The target is a DUF7736 domain-containing protein from Enterococcus, possibly a single domain of it.

Target sequence: MSMTKEEKVILSAYTGYYLTNDFDAIHEYINQILGRTVTIDELFEFEILEEIQRKSKEDFVKVIYS

Starting antibody Fv, numbered sequentially along each chain: VH: QVQLQESGPGLVKPSETLSLTCTVSGGSISISFTYWGWIRQPPGKGLEWIGSIDLFGITNYNPSLKSRVTISVDTSKNQFSLKMNSMTAADTAVYYCAREVRVFLGSSGRYILWAVTYWGQGTLVTVSS VL: QSALTQPPSVSGAPGQRVAISCTGSSANIGAGNAVHWYQQLPRTAPKLLIYGGNKRPSGVPDRFSGSQSGTSASLVITGLQPEDEADYFCQSYDSSSNSLVFGTGTKVTVL

The predicted pose of the binder on its target:
């Protein structure tokens, strides 16, 4: 049984450990959960990474416990 | 603001093990897109990456040092650590702990951005008998 | 392990332009991996100066600029100031060794 691309995108955004090479999909998901376009240099900011992790946590938990 | 501080002995005897700890303040060590790393600089010389660890405890090591190096994380103390066995005079250097960010770039994600975004203040480790 | 090659030193008078080259291989810069630059002032830790080849983090003056193409990258400092006297290192990811690799370092002297 394999993970879907959507599940790989969610896990990649939560962990920063890339389970898919489609970064555009990961970036789009990040933009979606933050409600705005996030630039690459914002990923250097600890507060932004904390927000990404916090806002993806519910989706991450659903993937892990599904 | 995120800060990194190295701690550990400044003097190590030849053949013994170096043990350093980096304390992270101003944010959680368990954070996305982040790798926690160690970099060293011999006096008057350039920078050498030692290795890094992610939020899951998965490590990457410089192949030339891999046989002697262990990096670990203690999330309850918000710390990560370096152990380096079999120290010699050639290992005398300033040791920096570091925060790294890695993202994949390009339409297929095949290009790597892996940068050091924060450096600790550095601690000099001298290997001397 | 391969290092990225930089000139050992460059110098310029205040207000002048200096450029620092960074030459890698097909396994690092030539693979398309981003080049970053660090400024190390005397007796301090390095600080990120340029990332992603040409982008400045917040707080870095616009007299610092970068570029990368092929297997090489360049850091340019315009309007050189006395406080720019420091060591500068480039850095990239090396795909063949799965490692971060630094350049050999360039000392910038302000005359």
């Amino acid at each position: 049984m394999s993970m879907t691309k959507e599940e790989k995108v969610i896990l990649s955004a939560y962990t920063g450990y890339y389970l898919t090479n489609d970064f555009d999909a990961i970036h789009e998901y990040i933009n979606q959960i933050l409600g705005r376009t996030v630039t690459i240099d914002e990923l250097f900011e600890f507060e932004i990474l904390e927000e990404i992790q916090r806002k993806s946590k519910e989706d991450f938990v659903k993937v892990i416990y599904s | 603001q995120v800060q990194l501080q190295e701690s550990g002995p400044g003097l190590v005897k030849p053949s013994e093990t170096l043990s350093l700890t980096c304390t992270v303040s101003g944010g959680s060590i368990s954070i996305s897109f982040t790798y926690w790393g160690w970099i060293r600089q011999p006096p008057g010389k350039g920078l050498e990456w030692i290795g890094s660890i992610d939020l899951f405890g998965i490590t990457n090591y410089n192949p030339s040092l891999k046989s002697r190096v262990t990096i670990s994380v203690d999330t309850s103390k918000n710390q990560f650590s370096l152990k380096m066995n079999s120290m010699t005079a050639a290992d005398t250097a300033v040791y920096y702990c570091a925060r790294e960010v890695r993202v994949f770039l390009g339409s297929s994600g095949r290009y790597i951005l892996w940068a050091v975004t924060y450096w600790g203040q550095g601690t000099l480790v001298t290997v001397s008998s | 392990q391969s290092a990225l090659t930089q000139p050992p030193s460059v110098s310029g008078a205040p207000g002048q332009r200096v450029a620092i080259s960074c030459t890698g291989s097909s396994a690092n810069i030539g693979a398309g991996n981003a080049v970053h630059w660090y400024q190390q002032l005397p007796r301090t830790a390095p600080k990120l100066l340029i990332y992603g080849g040409n982008k400045r983090p917040s707080g870095v003056p616009d007299r610092f600029s970068g570029s990368q193409s092929g297997t090489s990258a360049s850091l340019v400092i315009t309007g050189l100031q006395p406080e720019d006297e420091a060591d500068y290192f480039c850095q990239s990811y090396d795909s063949s060794s799965n490692s971060l690799v630094f350049g050999t370092g360039t000392k910038v002297t302000v005359l």

All structures here were modelled, so every effect on binding is a prediction rather than a measurement.

The first round combined VH Ile31→Phe and VH Thr34→Ile. In CDR-H1, Ile31 lay against target Phe46, Leu49, Glu50 and Gln53, while Thr34 only grazed target Leu49. The variant was a far poorer predicted binder than the starting design. It could not be placed reliably on the target, so no contacts explain the loss, though an aromatic ring may have been too bulky for the isoleucine's site.

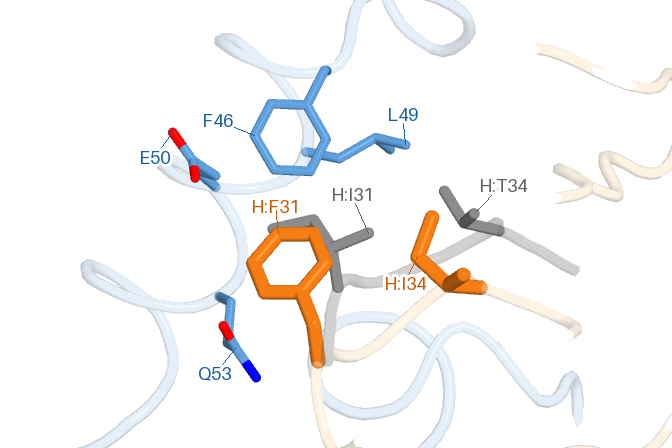
VH Ile31→Phe and VH Thr34→Ile beside target Phe46, Leu49, Glu50 and Gln53, with old side chains gray, new ones orange and target residues blue. Throughout, dashed lines are the polar contacts of just the one model drawn; the description keeps to bonds found in a majority of the models.

Round two made VH Ser32→Gly and VL Tyr51→Ile. The serine had hydrogen-bonded to the backbone of target Tyr14, and the framework tyrosine had touched target Asp41 and Phe44. The modelled interaction got stronger, and this became the running best. Gly32 lightly touched target Tyr14, Thr15, Gly16, Leu49 and Gln53, while Ile51 retained only Phe44. In CDR-H3, VH Val103 reached target Leu43 and VH Phe104 reached target Phe23. Glycine may have let the antibody settle differently, but neither substitution was tested alone.

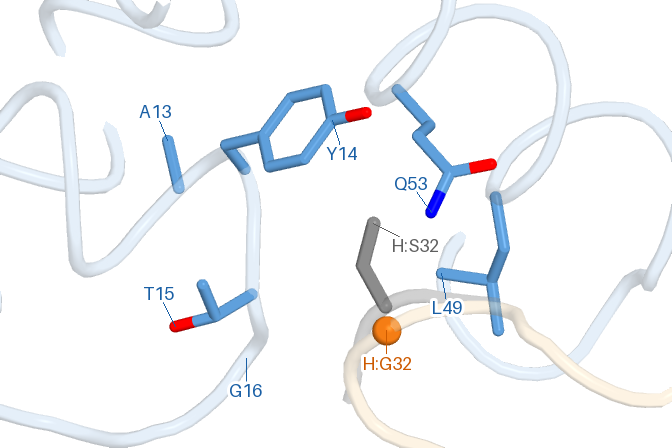
VH Ser32→Gly with target Ala13 through Gly16, Leu49 and Gln53.

Next came VH Phe33→Val and VH Thr117→Phe. Phe33 sat among target Ala13, Gly16, Tyr18 and Leu49, and Thr117 rested against target Phe44. The pair was predicted to be very harmful, and no dependable pose emerged. Valine may have underfilled the ring's site, or the added phenylalanine may have crowded the target.

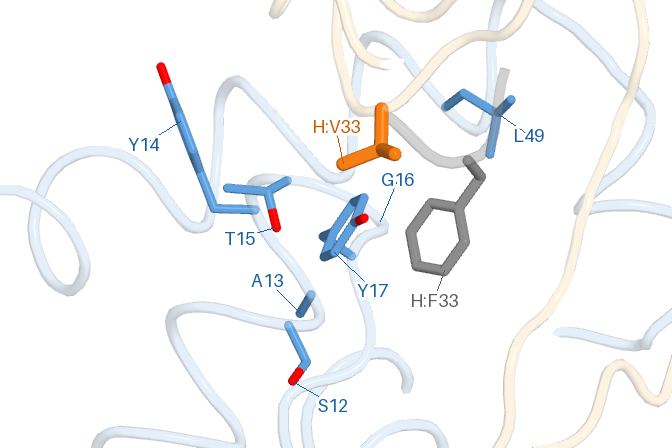
VH Phe33→Val, laid onto the earlier pose, with target Ser12 through Tyr17 and Leu49.

Round four altered CDR-H3 with VH Leu105→Ile and VH Val116→Lys. Leu105 touched target Ile40, whereas Val116 had no consistent partner. The result was a much better predicted binder, and both substitutions were carried forward. Ile105 kept Ile40 and added target Phe44, which Lys116 also met. Nearby, VH Tyr111 gained contact with target Phe23 and a hydrogen bond to target Asp24. Isoleucine's branching and lysine's long hydrocarbon stem plausibly fitted the exposed Phe44 ring, although their contributions could not be separated.

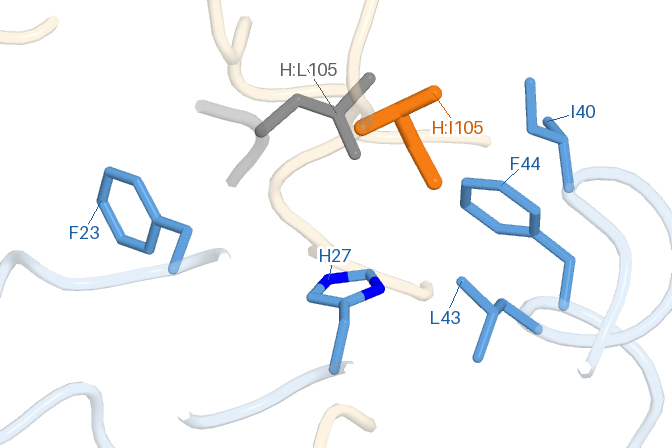
VH Leu105→Ile with target Phe23, His27, Ile40, Leu43 and Phe44.

In round five, VH Phe33→Ser accompanied VH Asp54→Val. Phe33 still occupied its site by target Ala13 and Tyr18, and Asp54 in CDR-H2 lay against target Tyr17 and hydrogen-bonded to it. The modelled interaction got much weaker. Ser33 made a backbone hydrogen bond to target Thr15 but kept only Leu49 of the ring's partners. Valine, whose side chain cannot hydrogen-bond, let go of Tyr17. A new salt bridge between VL Lys55 and target Asp41 apparently could not compensate.

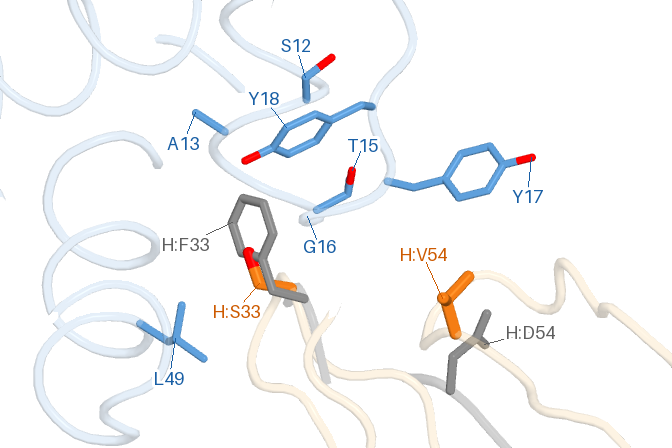
VH Phe33→Ser and VH Asp54→Val with target Ala13, Gly16, Tyr17, Tyr18 and Leu49.

Round six paired VH Ser30→Tyr with the reversal VL Ile51→Tyr. Ser30 bonded to target Gln53 through its own backbone, and Ile51 by then had no lasting target contact. These substitutions were predicted to be helpful and entered the running best. Tyr30 preserved the backbone bond, while Tyr51 lay against target Asp41 and hydrogen-bonded to it. The backbone of VH Ser108 also bonded to target Asp24. A hydroxyl suits an aspartate, which may explain the gain, but any contribution from the Tyr30 ring was not evident in the contacts.

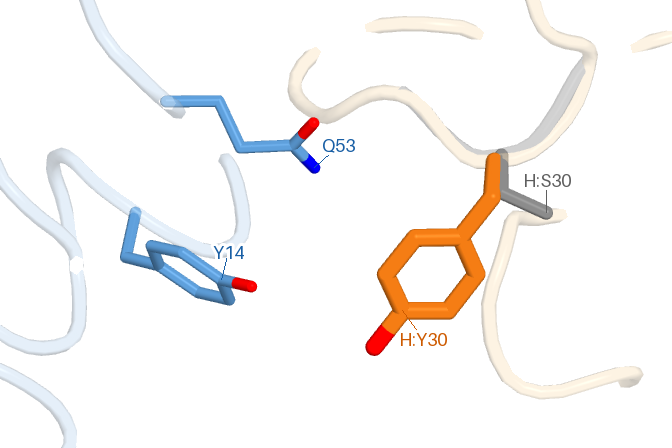
VH Ser30→Tyr with target Tyr14 and Gln53.

The seventh round tried VH Tyr30→Ser and VH Lys116→Phe, replacing residues that touched target Gln53 and Phe44, respectively. Predicted binding fell sharply. The antibody shifted, neither new residue held a target contact, and VH Asp54 lost target Tyr17. Since serine had been accommodated at position 30 earlier, suspicion fell more on the rigid phenylalanine.

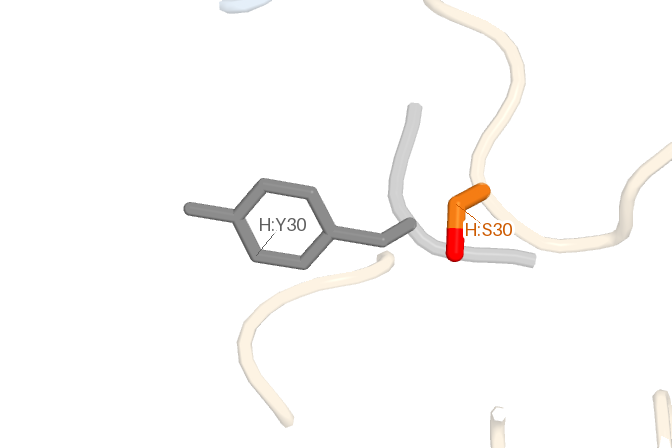
VH Tyr30→Ser, with the earlier binder laid onto the variant's pose and no target residue near enough to draw.

Round eight added hydroxyls through VH Phe33→Tyr and VH Phe56→Tyr. Phe33 filled its site between target Tyr18 and Leu49, and Phe56 in CDR-H2 covered target Thr15 and Tyr17. This was a far poorer predicted binder. Both rings kept their partners, and Tyr33 even hydrogen-bonded to the backbone of target Ser12 and Ala13. However, VH Tyr30 and VH Ser108 lost their bonds to the target. Burying a hydroxyl may have cost more than it returned, but the contacts did not clearly account for so large a drop.

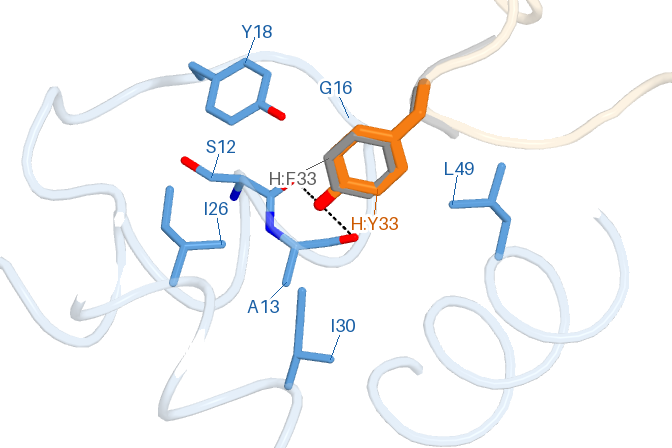
VH Phe33→Tyr with target Ser12, Ala13, Gly16, Tyr18, Ile26, Ile30 and Leu49.

In round nine, VH Ile112→Leu joined VH Lys116→Phe. Ile112 had no regular target partner, and Lys116 lay along target Phe44. The modelled interaction weakened greatly. Leu112 just brushed target Ile40, Phe116 failed to engage, and the antibody again moved, parting VH Asp54 from target Tyr17. The recurrence suggested that a ring at position 116 disturbed the wider fit.

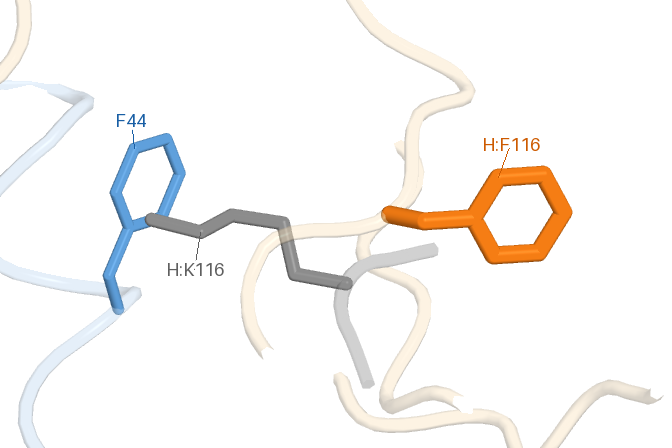
VH Lys116→Phe with target Phe44.

Round ten introduced VH Gly32→Asn and VH Phe56→Trp. Gly32 skimmed the target around Tyr14 and Gln53, while Phe56 touched target Thr15 and Tyr17. The combination was predicted to be strongly harmful. Asn32 hydrogen-bonded to target Gln53 and the backbone of Ala13 and Tyr14, and Trp56 to the backbone of target Thr15. Yet VH Ile105 lost target Phe44 and VH Ser108 lost target Asp24. The larger side chains may have bought local bonds at the expense of CDR-H3's fit.

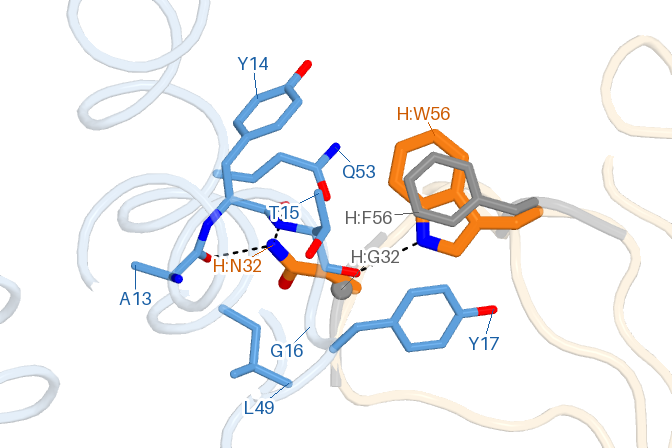
VH Gly32→Asn and VH Phe56→Trp with target Ala13 through Tyr17, Leu49 and Gln53.

Round eleven made VH Ile105→Leu and VH Tyr111→Arg. Ile105 spanned target Ile40 and Phe44, while Tyr111 touched target Phe23 and hydrogen-bonded to the side chain and backbone of target Asp24. A much poorer predicted binder resulted. Leu105 kept only Ile40, and Arg111 only Phe23. Despite its opposite charge, arginine formed no salt bridge with Asp24, suggesting that tyrosine's geometry mattered more than charge.

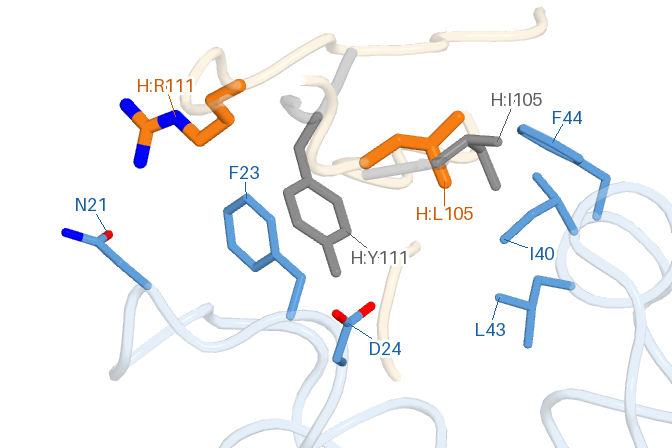
VH Tyr111→Arg and VH Ile105→Leu with target Phe23, Asp24, Ile40, Leu43 and Phe44.

VH Phe33→Trp and VH Arg102→Gly followed in round twelve. Phe33 nestled against target Ala13, Gly16, Tyr18 and Leu49, and Arg102 only grazed Tyr18. The modelled interaction got far weaker. Trp33 reached target Ile26 and bonded to the backbone of target Ala13 and Thr15, but lost Tyr18, as did Gly102. VH Phe104 and VH Ile105 also gave up target Phe23 and Phe44, respectively. Either an oversized ring or a more flexible CDR-H3 could have been responsible.

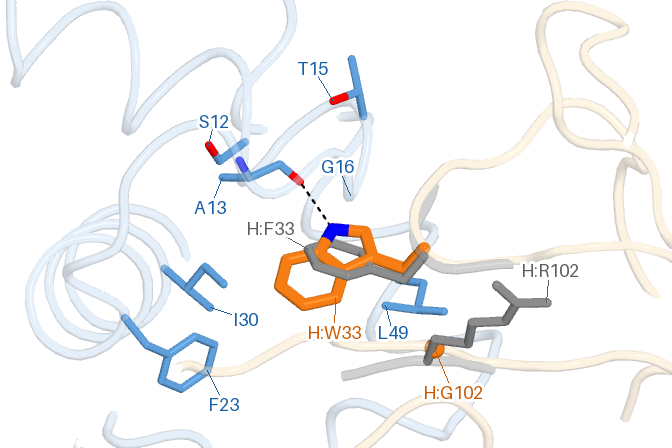
VH Phe33→Trp and VH Arg102→Gly with target Ala13, Thr15, Gly16, Phe23 and Leu49.

Round thirteen coupled VH Ile31→Phe with VH Phe104→Tyr. Ile31 lay along the target helix from Phe46 to Gln53. Phe104 touched target Tyr18 and Phe23, with its backbone bonded to target Tyr18 and His27. The pair was predicted to be very harmful. As in round one, a design bearing Phe31 had no trustworthy pose, hinting at crowding there and leaving the effect of Tyr104 unknown.

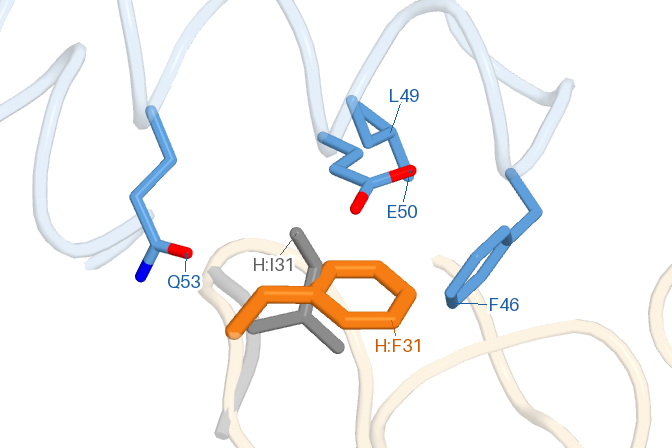
VH Ile31→Phe with target Phe46, Leu49, Glu50 and Gln53.

Round fourteen tested VH Gly32→Trp and VH Ile105→Met. Gly32 sat close to target Tyr14 through Gly16, and Ile105 met target Ile40 and Phe44. This variant was a far poorer predicted binder, and its placement was too uncertain to read contacts from. Tryptophan probably overfilled the glycine's space, though methionine may have contributed.

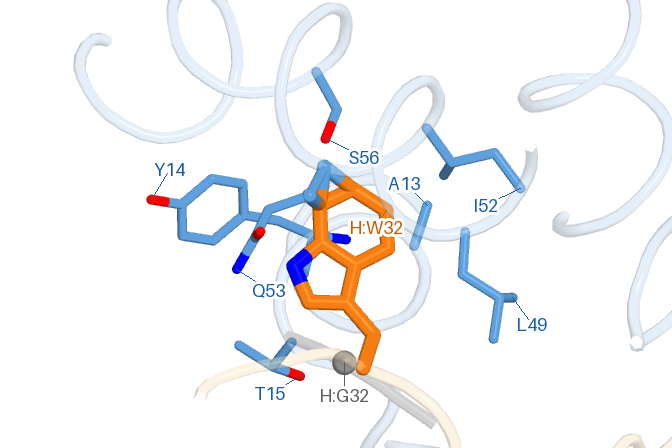
VH Gly32→Trp with target Ala13, Tyr14, Thr15, Leu49, Ile52, Gln53 and Ser56.

Round fifteen brought together VH Tyr111→Arg and VH Lys116→Phe. The tyrosine held target Phe23 and Asp24, and the lysine touched target Phe44. The modelled interaction became much weaker. Neither replacement kept a stable contact, and VH Asp54 lost target Tyr17, as in every Phe116 variant. Both positions seemed to prefer their existing side chains.

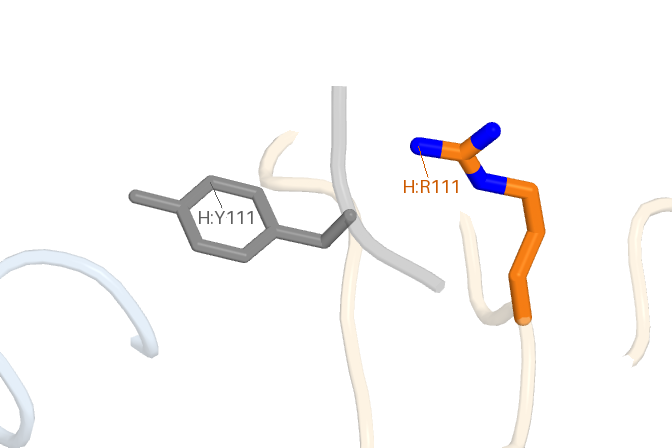
VH Tyr111→Arg, with the earlier binder laid onto the variant's pose and no target residue near enough to draw.

The best design overall came from round six. It carried VH Ser30→Tyr, Ser32→Gly, Leu105→Ile and Val116→Lys, with VL back at its starting sequence. It was a far better predicted binder than the start, with a confidently modelled interface.

Final sequence: VH: QVQLQESGPGLVKPSETLSLTCTVSGGSIYIGFTYWGWIRQPPGKGLEWIGSIDLFGITNYNPSLKSRVTISVDTSKNQFSLKMNSMTAADTAVYYCAREVRVFIGSSGRYILWAKTYWGQGTLVTVSS VL: QSALTQPPSVSGAPGQRVAISCTGSSANIGAGNAVHWYQQLPRTAPKLLIYGGNKRPSGVPDRFSGSQSGTSASLVITGLQPEDEADYFCQSYDSSSNSLVFGTGTKVTVL

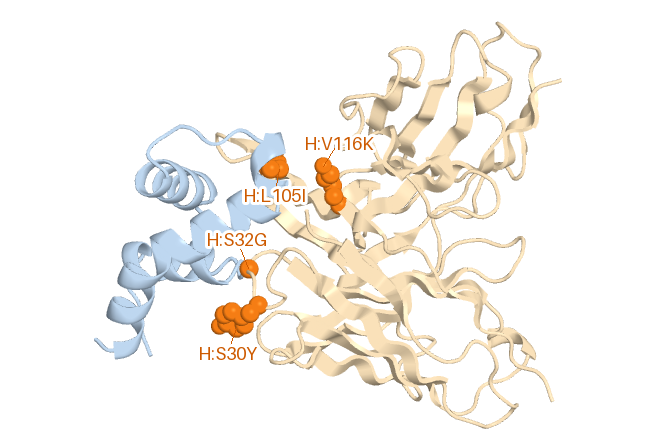
The final complex, with the target pale blue, the binder pale orange and side chains differing from the start as orange spheres.

For this target, the predictions favor closely fitted nonpolar side chains, although paired substitutions make each preference an inference. Target Ile40, Leu43 and Phe44 were covered by VH Val101, Val103, Ile105, Trp114 and the flexible Lys116. VH Ile31 suited the helix bearing target Phe46, beside a minimal Gly32. Phenylalanine was favored at VH 33, against target Ala13 and Tyr18, and at VH 56, over target Thr15 and Tyr17. VH Phe104 bridged target Tyr18 and Phe23. The favored polar pairings were VH Asp54 with target Tyr17, VH Tyr111 with target Asp24, VL Tyr51 with target Asp41, and the VH Tyr30 backbone with target Gln53.

The predictions argue against phenylalanine at VH 31 or 116, bulk at VH 32, smaller or larger replacements for VH Phe33, and arginine at VH 111. They also disfavor adding local hydrogen bonds at the cost of CDR-H3's contacts with target Phe23, Asp24 and Phe44.